# Mutating a nanobody against peptidoglycan-associated lipoprotein

The starting design was a nanobody (VHH) modelled against a helix and neighbouring loops of peptidoglycan-associated lipoprotein from Rhodospirillaceae. Every structure and outcome here reflects a computed view of the interface, not a laboratory measurement.

Target sequence: MRSALLVVLCLLASACTPEAGDELIHREPPVQPQRGQATEEYNHGPGDRVFFATDQSDLSEEARRTLERQARFLAFYPSIKVQIEGHADERGTREYNLALGQRRAEAVQTYLIALGVGAGRLSLVSYGKERPAALGSGDAIWRQNRRAVSLFILDASVPKNILPGYPR

Starting nanobody: QVQLQESGGGLVEAGGSLRLSCLGSGLISRLFAMGWFRQAPGKEREFVASIELGSGSTNYADSVKGRFTISRDNAKNTVYLQMSSLKPEDTAVYYCAGLTYGFEFVWGQGTQVTVSS

This is the structural model for those sequences.
């Protein structure tokens, strides 16, 4: 039967070629919005990132408001999954910053779960200091890098124009 | 100022059908999506279905897929929830909700749906 042969090939392909995008399913957009422009939040969805003080992983009031908008968005689009990326600025060891990024991602995850987002929709990764949003030194640069980023993983049911700044 | 008003709730026997309506008024251009949530006695409010007002793209909770259909009539500023094959478990207050471009909720007052066995 034609369908039986295709099924066998699909099963073998699934077993032999793990669809492991060894790279992340989603990459952070290369350009980020200017924080001081309220209309930019509308253009980039509910806001995709929160920021932290030096060496901290606790959520500021502003961070909590951003995550609340994300949770409301996720409630209307239950198929969206989120990879939460934790990041740090350049100061300190790779190992220290990897751990700090992990704690930042965990703080975001914990808060989104408390807001009703199903835990199975959330995954974590820490990039430590290895993927800076802004290059250079100094406090103005470092504060942009002390962040957690929600990468919304879109499927065919989610309109592309909702998150126009996100890679496809 | 966006206002949402539900209608069409009531008592229906299991296996029956009901259509809910949600009329939007005021600054409805501030909404990019509308949908339905429900709250059964003693339970938390849960998502049922949503529709994006621009594209018409829809989403459904797993518990209602294949039984409920969300649709809209832009000319009437109305979103509908067609409920079919109703079960006693669908008994709840159904709320219309809007999601603004600022990602804030707008809620209706709710309409009772009761499915008898």
């Amino acid at each position: 039967m034609r369908s039986a042969l295709l099924v066998v090939l699909c099963l073998l392909a699934s077993a032999c070629t793990p669809e492991a995008g060894d790279e992340l399913i989603h990459r952070e957009p290369p350009v980020q919005p200017q924080r001081g422009q309220a209309t930019e939040e509308y253009n980039h969805g509910p806001g995709d990132r929160v920021f932290f003080a030096t060496d901290q992983s606790d959520l500021s009031e502003e961070a909590r408001r951003t995550l609340e908008r994300q949770a409301r968005f996720l409630a209307f689009y239950p198929s969206i999954k989120v990879q939460i990326e934790g990041h740090a600025d350049e100061r300190g060891t790779r190992e220290y910053n990897l751990a700090l990024g992990q704690r930042r991602a965990e703080a975001v995850q914990t808060y989104l779960i408390a807001l009703g987002v199903g835990a199975g929709r959330l995954s974590l990764v820490s990039y430590g200091k290895e993927r800076p949003a802004a290059l250079g030194s100094g406090d103005a640069i470092w504060r942009q890098n002390r962040r957690a980023v929600s990468l919304f993983i879109l499927d065919a049911s989610v309109p592309k124009n909702i998150l126009p700044g996100y890679p496809r | 100022q966006v206002q949402l008003q539900e209608s069409g709730g009531g008592l229906v026997e299991a296996g029956g059908s009901l259509r809910l309506s949600c009329l939007g008024s005021g600054l409805i251009s501030r909404l990019f999506a509308m949908g339905w949530f429900r709250q059964a006695p003693g339970k938390e409010r849960e998502f049922v279905a949503s529709i994006e007002l621009g594209s018409g793209s829809t989403n459904y909770a797993d518990s209602v897929k294949g039984r409920f259909t969300i649709s809209r009539d832009n000319a009437k500023n109305t979103v509908y929830l067609q409920m079919s094959s109703l079960k006693p478990e669908d008994t709840a207050v159904y709320y219309c909700a809007g999601l603004t471009y600022g990602f804030e909720f707008v809620w209706g007052q709710g309409t009772q749906v009761t499915v008898s066995s």

Residues are numbered sequentially along each chain, not by an antibody scheme. The nanobody surrounded target F76 with A33 of CDR1, S50 of CDR2, framework F37 and F47, and A97, L99 and F105 of CDR3. Also in CDR3, F103 lay against target G45, P46, R69 and F73, while E104 formed a salt bridge with target R72. Binder F32, E52 and S57 reached the target loop bearing P159 and I162.

Each mutant was made from, and compared with, the best design so far, called the template.

## L99→R

L99→R ranked far lower than the starting design. Binder L99 had rested against target R72 and F76, whereas the mutant could not be placed reliably. Arginine probably brought a positive charge too close to both a nonpolar ring and another arginine.

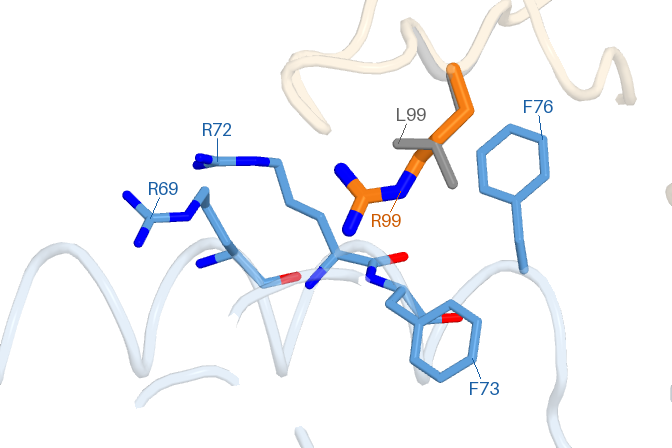
L99→R overlaid on the template's pose, with the old side chain gray, the new one orange, and target R69, R72, F73 and F76 blue. Throughout, dashed lines are the polar contacts of just the one model drawn; a bond that most other predictions lack is treated as absent in the text.

## R30→S

The R30→S mutant scored above the starting design and became the template. Neither side chain at this CDR1 position touched the target consistently. The pose shifted, bringing binder F103 against target H44 and separating binder F32 from target Y77, but the contacts offered no clear reason for the gain.

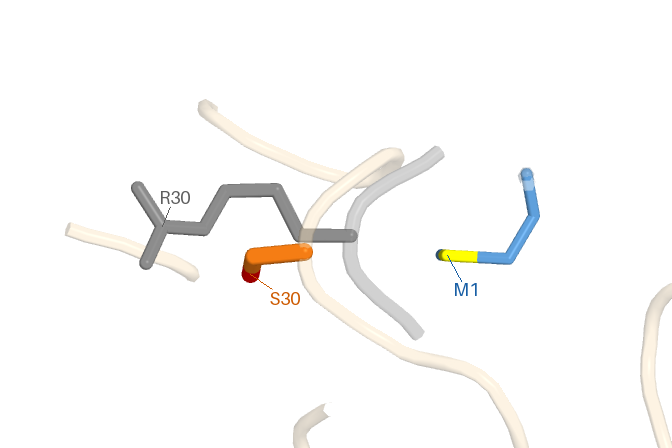
R30→S, shown with target M1.

## S50→W

S50→W was predicted to be very harmful. Binder S50 had touched target F76 and hydrogen-bonded to its backbone; with tryptophan, no dependable pose emerged. The large indole probably could not fit where the small hydroxyl had sat.

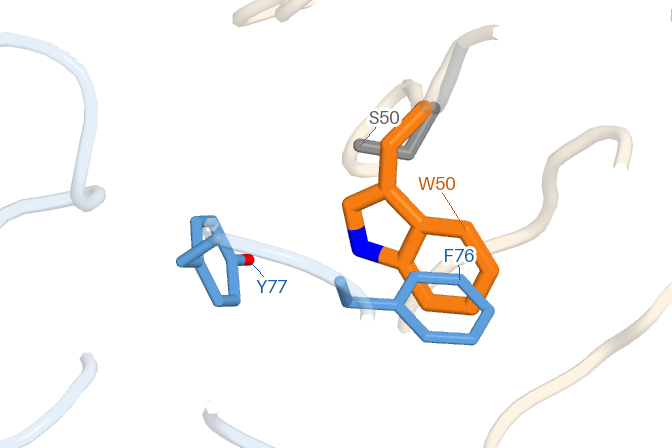
S50→W superimposed on the template's pose, with target F76 and Y77.

## S50→E

S50→E underperformed badly in silico. The serine's hydrogen bond to target F76 again gave way to an uncertain pose. Glutamate is longer than serine and costly to bury without a countercharge, so both replacements suggested a site suited to something small and neutral.

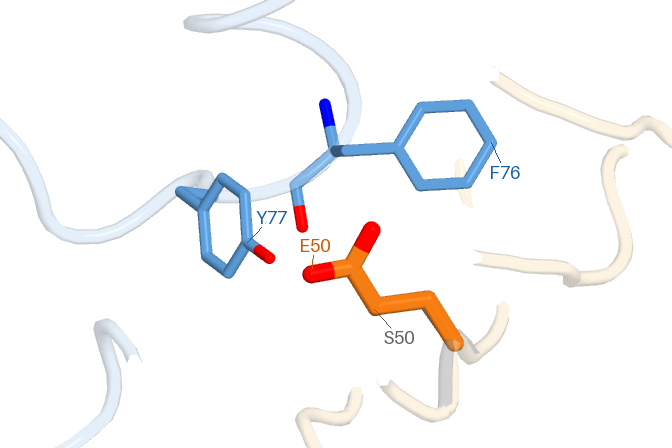
S50→E laid over the template's pose, with target F76 and Y77.

## F32→Y + F103→A

F32→Y + F103→A gave a much poorer predicted binder, with no well-defined pose. Binder F32 had touched target I162, while binder F103 had met target H44, G45, P46, R69 and F73 and made a backbone hydrogen bond to target R72. Losing the F103 ring was a plausible cause, although its effect could not be separated from that of the tyrosine.

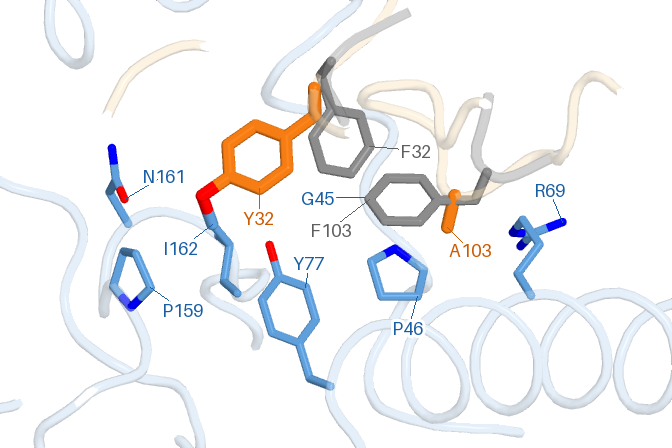
F32→Y + F103→A, with target residues including G45, P46, R69 and I162.

## F105→Y

F105→Y scored far below the template. Binder F105 had lain against target R72 and F76, and one added hydroxyl left the nanobody without a convincing placement. The ring's tip may have had neither spare room nor a hydrogen-bonding partner.

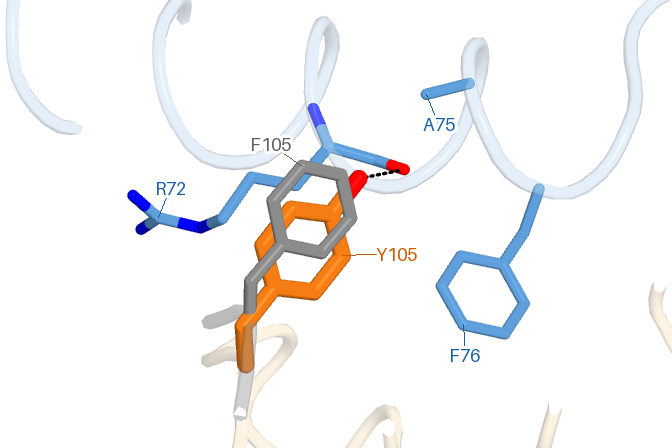
F105→Y, with target R72, A75 and F76.

## E52→G

E52→G outperformed the template in silico and was carried forward alongside R30→S. Binder E52 had touched target P159, whereas glycine made no lasting contact, and in the shifted pose binder F103 left target H44. These losses did not explain the improvement. Removing a charge beside a nonpolar proline, or freeing the CDR2 backbone, may have helped.

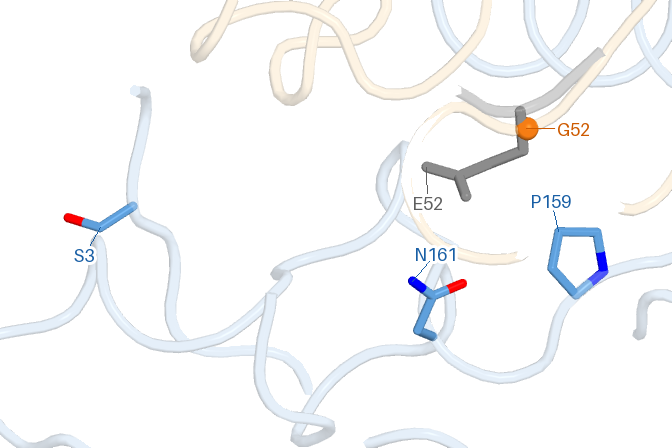
E52→G, with target S3, P159 and N161.

## Y101→F

With Y101→F, the design ranked lower. Binder Y101 had only grazed target N43, and the phenylalanine just brushed target E41. The pose moved, bringing binder S57 against target P159. The hydroxyl may have suited these polar surroundings, but such faint contacts left the cause open.

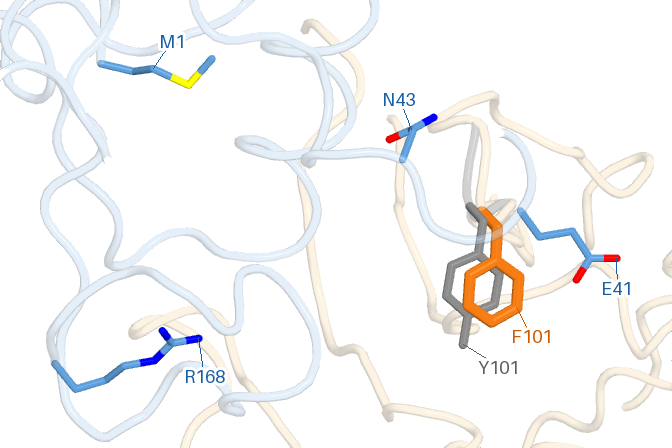
Y101→F, with target M1, E41, N43 and R168.

## N59→D

N59→D made a poorer predicted binder. Binder N59 had hydrogen-bonded to target S157; aspartate instead lay against target Y77 and P78 and hydrogen-bonded to target S79 and its backbone. As the pose shifted, binder F32 and F103 reached target P164, and binder F37 lost target A75. The new bonds perhaps failed to repay the cost of drawing a charge out of water.

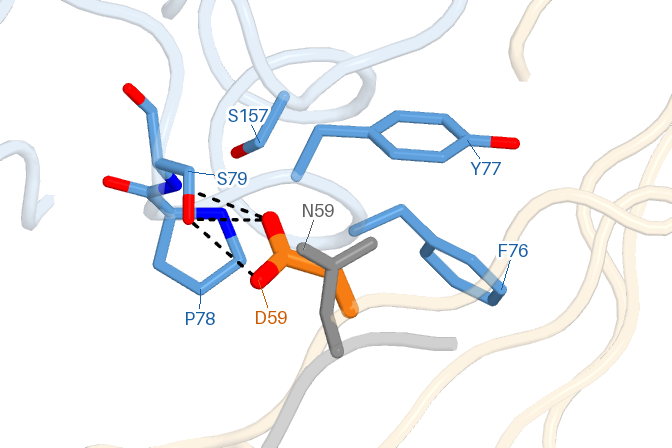
N59→D, with target F76, Y77, P78, S79 and S157.

## S50→A + F103→W

The pair S50→A + F103→W scored below the template. Binder A50 still touched target F76 but lacked the hydrogen bond to its backbone, which binder N59 now bonded to in a shifted pose. Binder W103 kept the phenylalanine's contacts, adding target I162 and a hydrogen bond to the backbone of target G45. Either the missing hydroxyl or the bulkier ring could have been responsible.

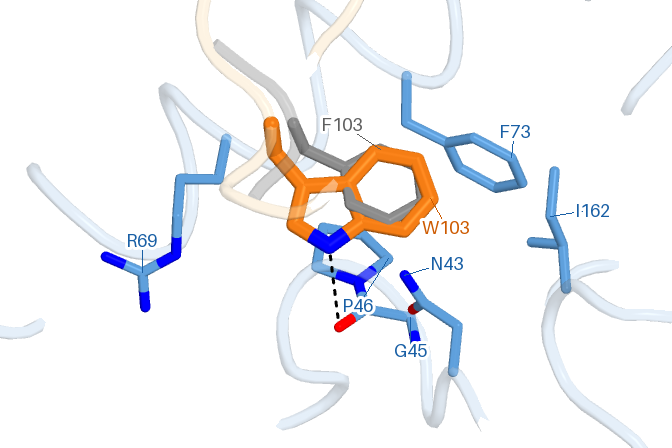
F103→W, with target N43, G45, P46, R69, F73 and I162.

## F32→W

F32→W was predicted to be harmful. In this template, binder F32 touched both target Y77 and I162. Tryptophan met target I162 and L163 instead, while binder N59 picked up target Y77. The pose changed somewhat, possibly because the larger ring could not occupy the same space.

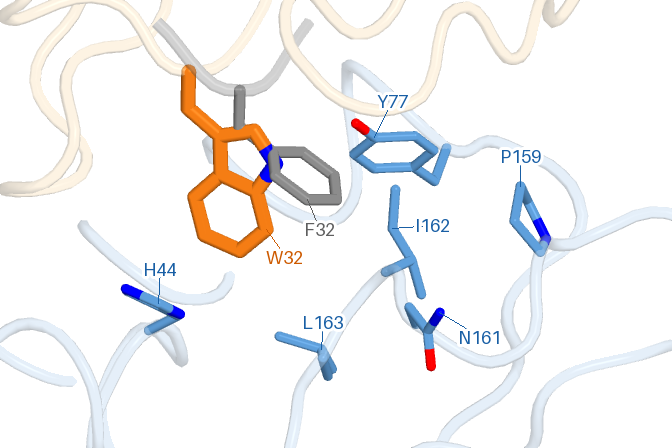
F32→W, with target residues including Y77, I162 and L163.

## A33→I + G98→L

Together, A33→I + G98→L ranked far lower, and no trustworthy pose was found. Binder A33 had sat against target F76, which binder G98 only skimmed. Enlarging both probably crowded the space for that ring, although neither mutation was tested alone.

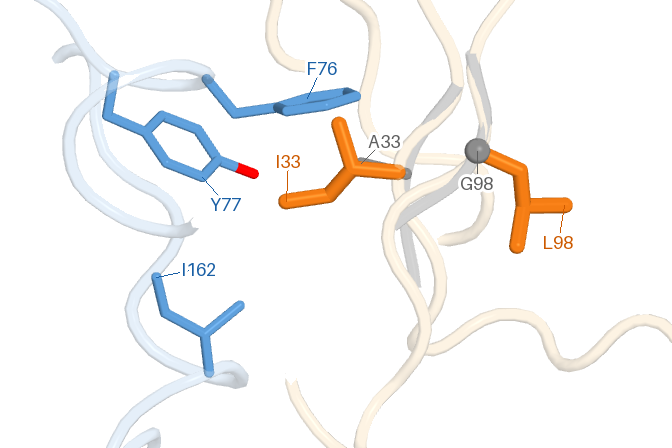
A33→I + G98→L overlaid on the template's pose, with target F76, Y77 and I162.

## A33→V + S55→R

A33→V + S55→R ranked higher, and both mutations entered the template. Binder V33 kept alanine's contact with target F76. Where binder S55 had scarcely reached target P159, arginine hydrogen-bonded to the backbone of target A156. Binder L99 gained contact with target R72, while binder S50 and A97 no longer pressed against target F76. Arginine's reach, a snugger fit from valine, or both may have supplied the benefit.

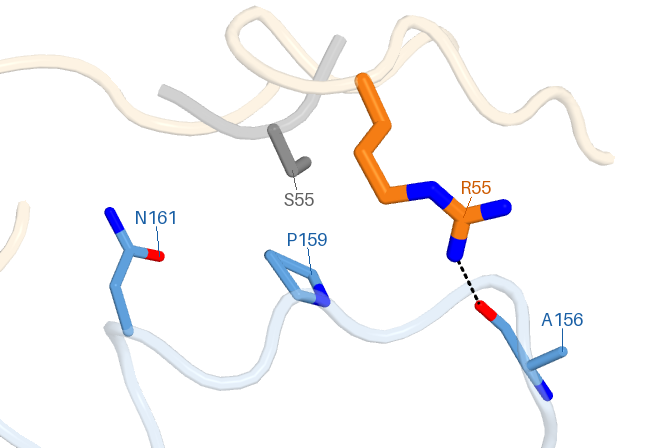
S55→R, with target A156, P159 and N161.

## R55→D + F103→L

R55→D + F103→L greatly underperformed in silico, leaving the pose unresolved. Binder R55 had bonded to the backbone of target A156, and binder F103 had spanned target G45, P46, R69, F73 and I162. Aspartate lacks arginine's reach and hydrogen-bond donors, and leucine lacks a broad aromatic face, so either might have caused the drop.

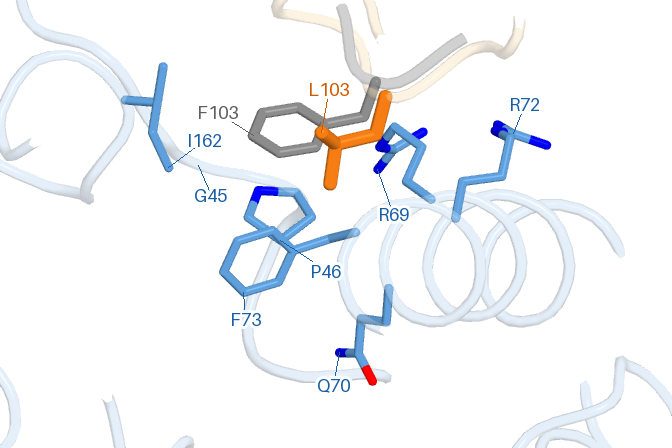
F103→L superimposed on the template's pose, with target residues including G45, P46, R69, F73 and I162.

## F105→N

F105→N was a far poorer predicted binder. Binder F105 had contacted target R72 and F76, but asparagine met target I162 in a different pose altogether. Like the tyrosine mutant, it suggested that this position tolerated polar groups poorly.

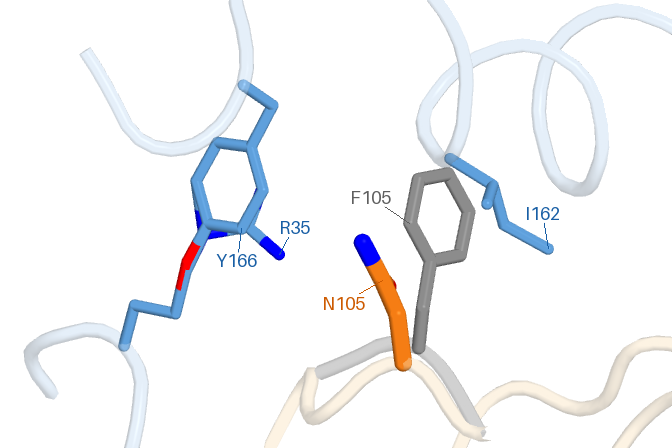
F105→N, with the template laid onto the mutant's pose and target R35, I162 and Y166 drawn.

## R30→S + A33→V + E52→G + S55→R

The best design overall carried these four mutations. It ranked far higher than the start, and its interface was predicted with confidence. The nanobody still surrounded target F76, and binder Y101 now hydrogen-bonded to target N161 and touched target I162.

Final nanobody: QVQLQESGGGLVEAGGSLRLSCLGSGLISSLFVMGWFRQAPGKEREFVASIGLGRGSTNYADSVKGRFTISRDNAKNTVYLQMSSLKPEDTAVYYCAGLTYGFEFVWGQGTQVTVSS

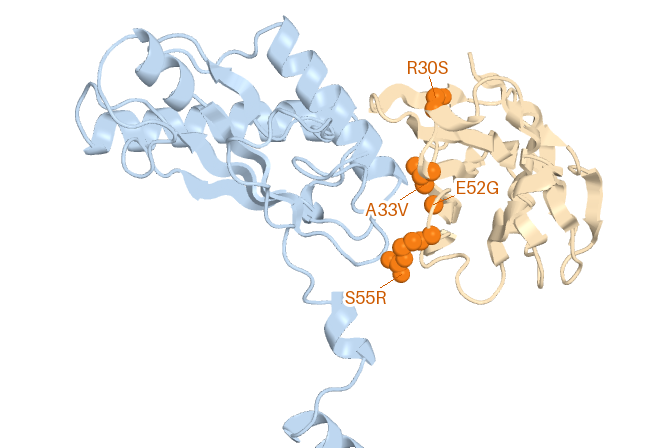
The final complex, with the target pale blue, the nanobody pale orange and the mutated side chains as orange spheres.

## What this target wants from a binder

The predictions favored a nonpolar cradle for target F76, built from binder V33, F37, F47, L99 and F105, with a small, neutral S50 bonding to the target backbone. Phenylalanines at binder positions 32 and 103 extended that surface, and no mutant replacing either ranked higher. Binder E104 retained its salt bridge with target R72, although it was never varied.

Around this core, the predictions preferred serine at binder position 30, glycine at 52, asparagine at 59 and tyrosine at 101. Arginine at 55 was favored in combination with valine at 33.

The changes to avoid, by the same predictions, were charge or polarity at binder positions 99 and 105, bulk or charge at 50, and large side chains at 33 and 98 together. Extra contacts alone did not ensure a better predicted binder.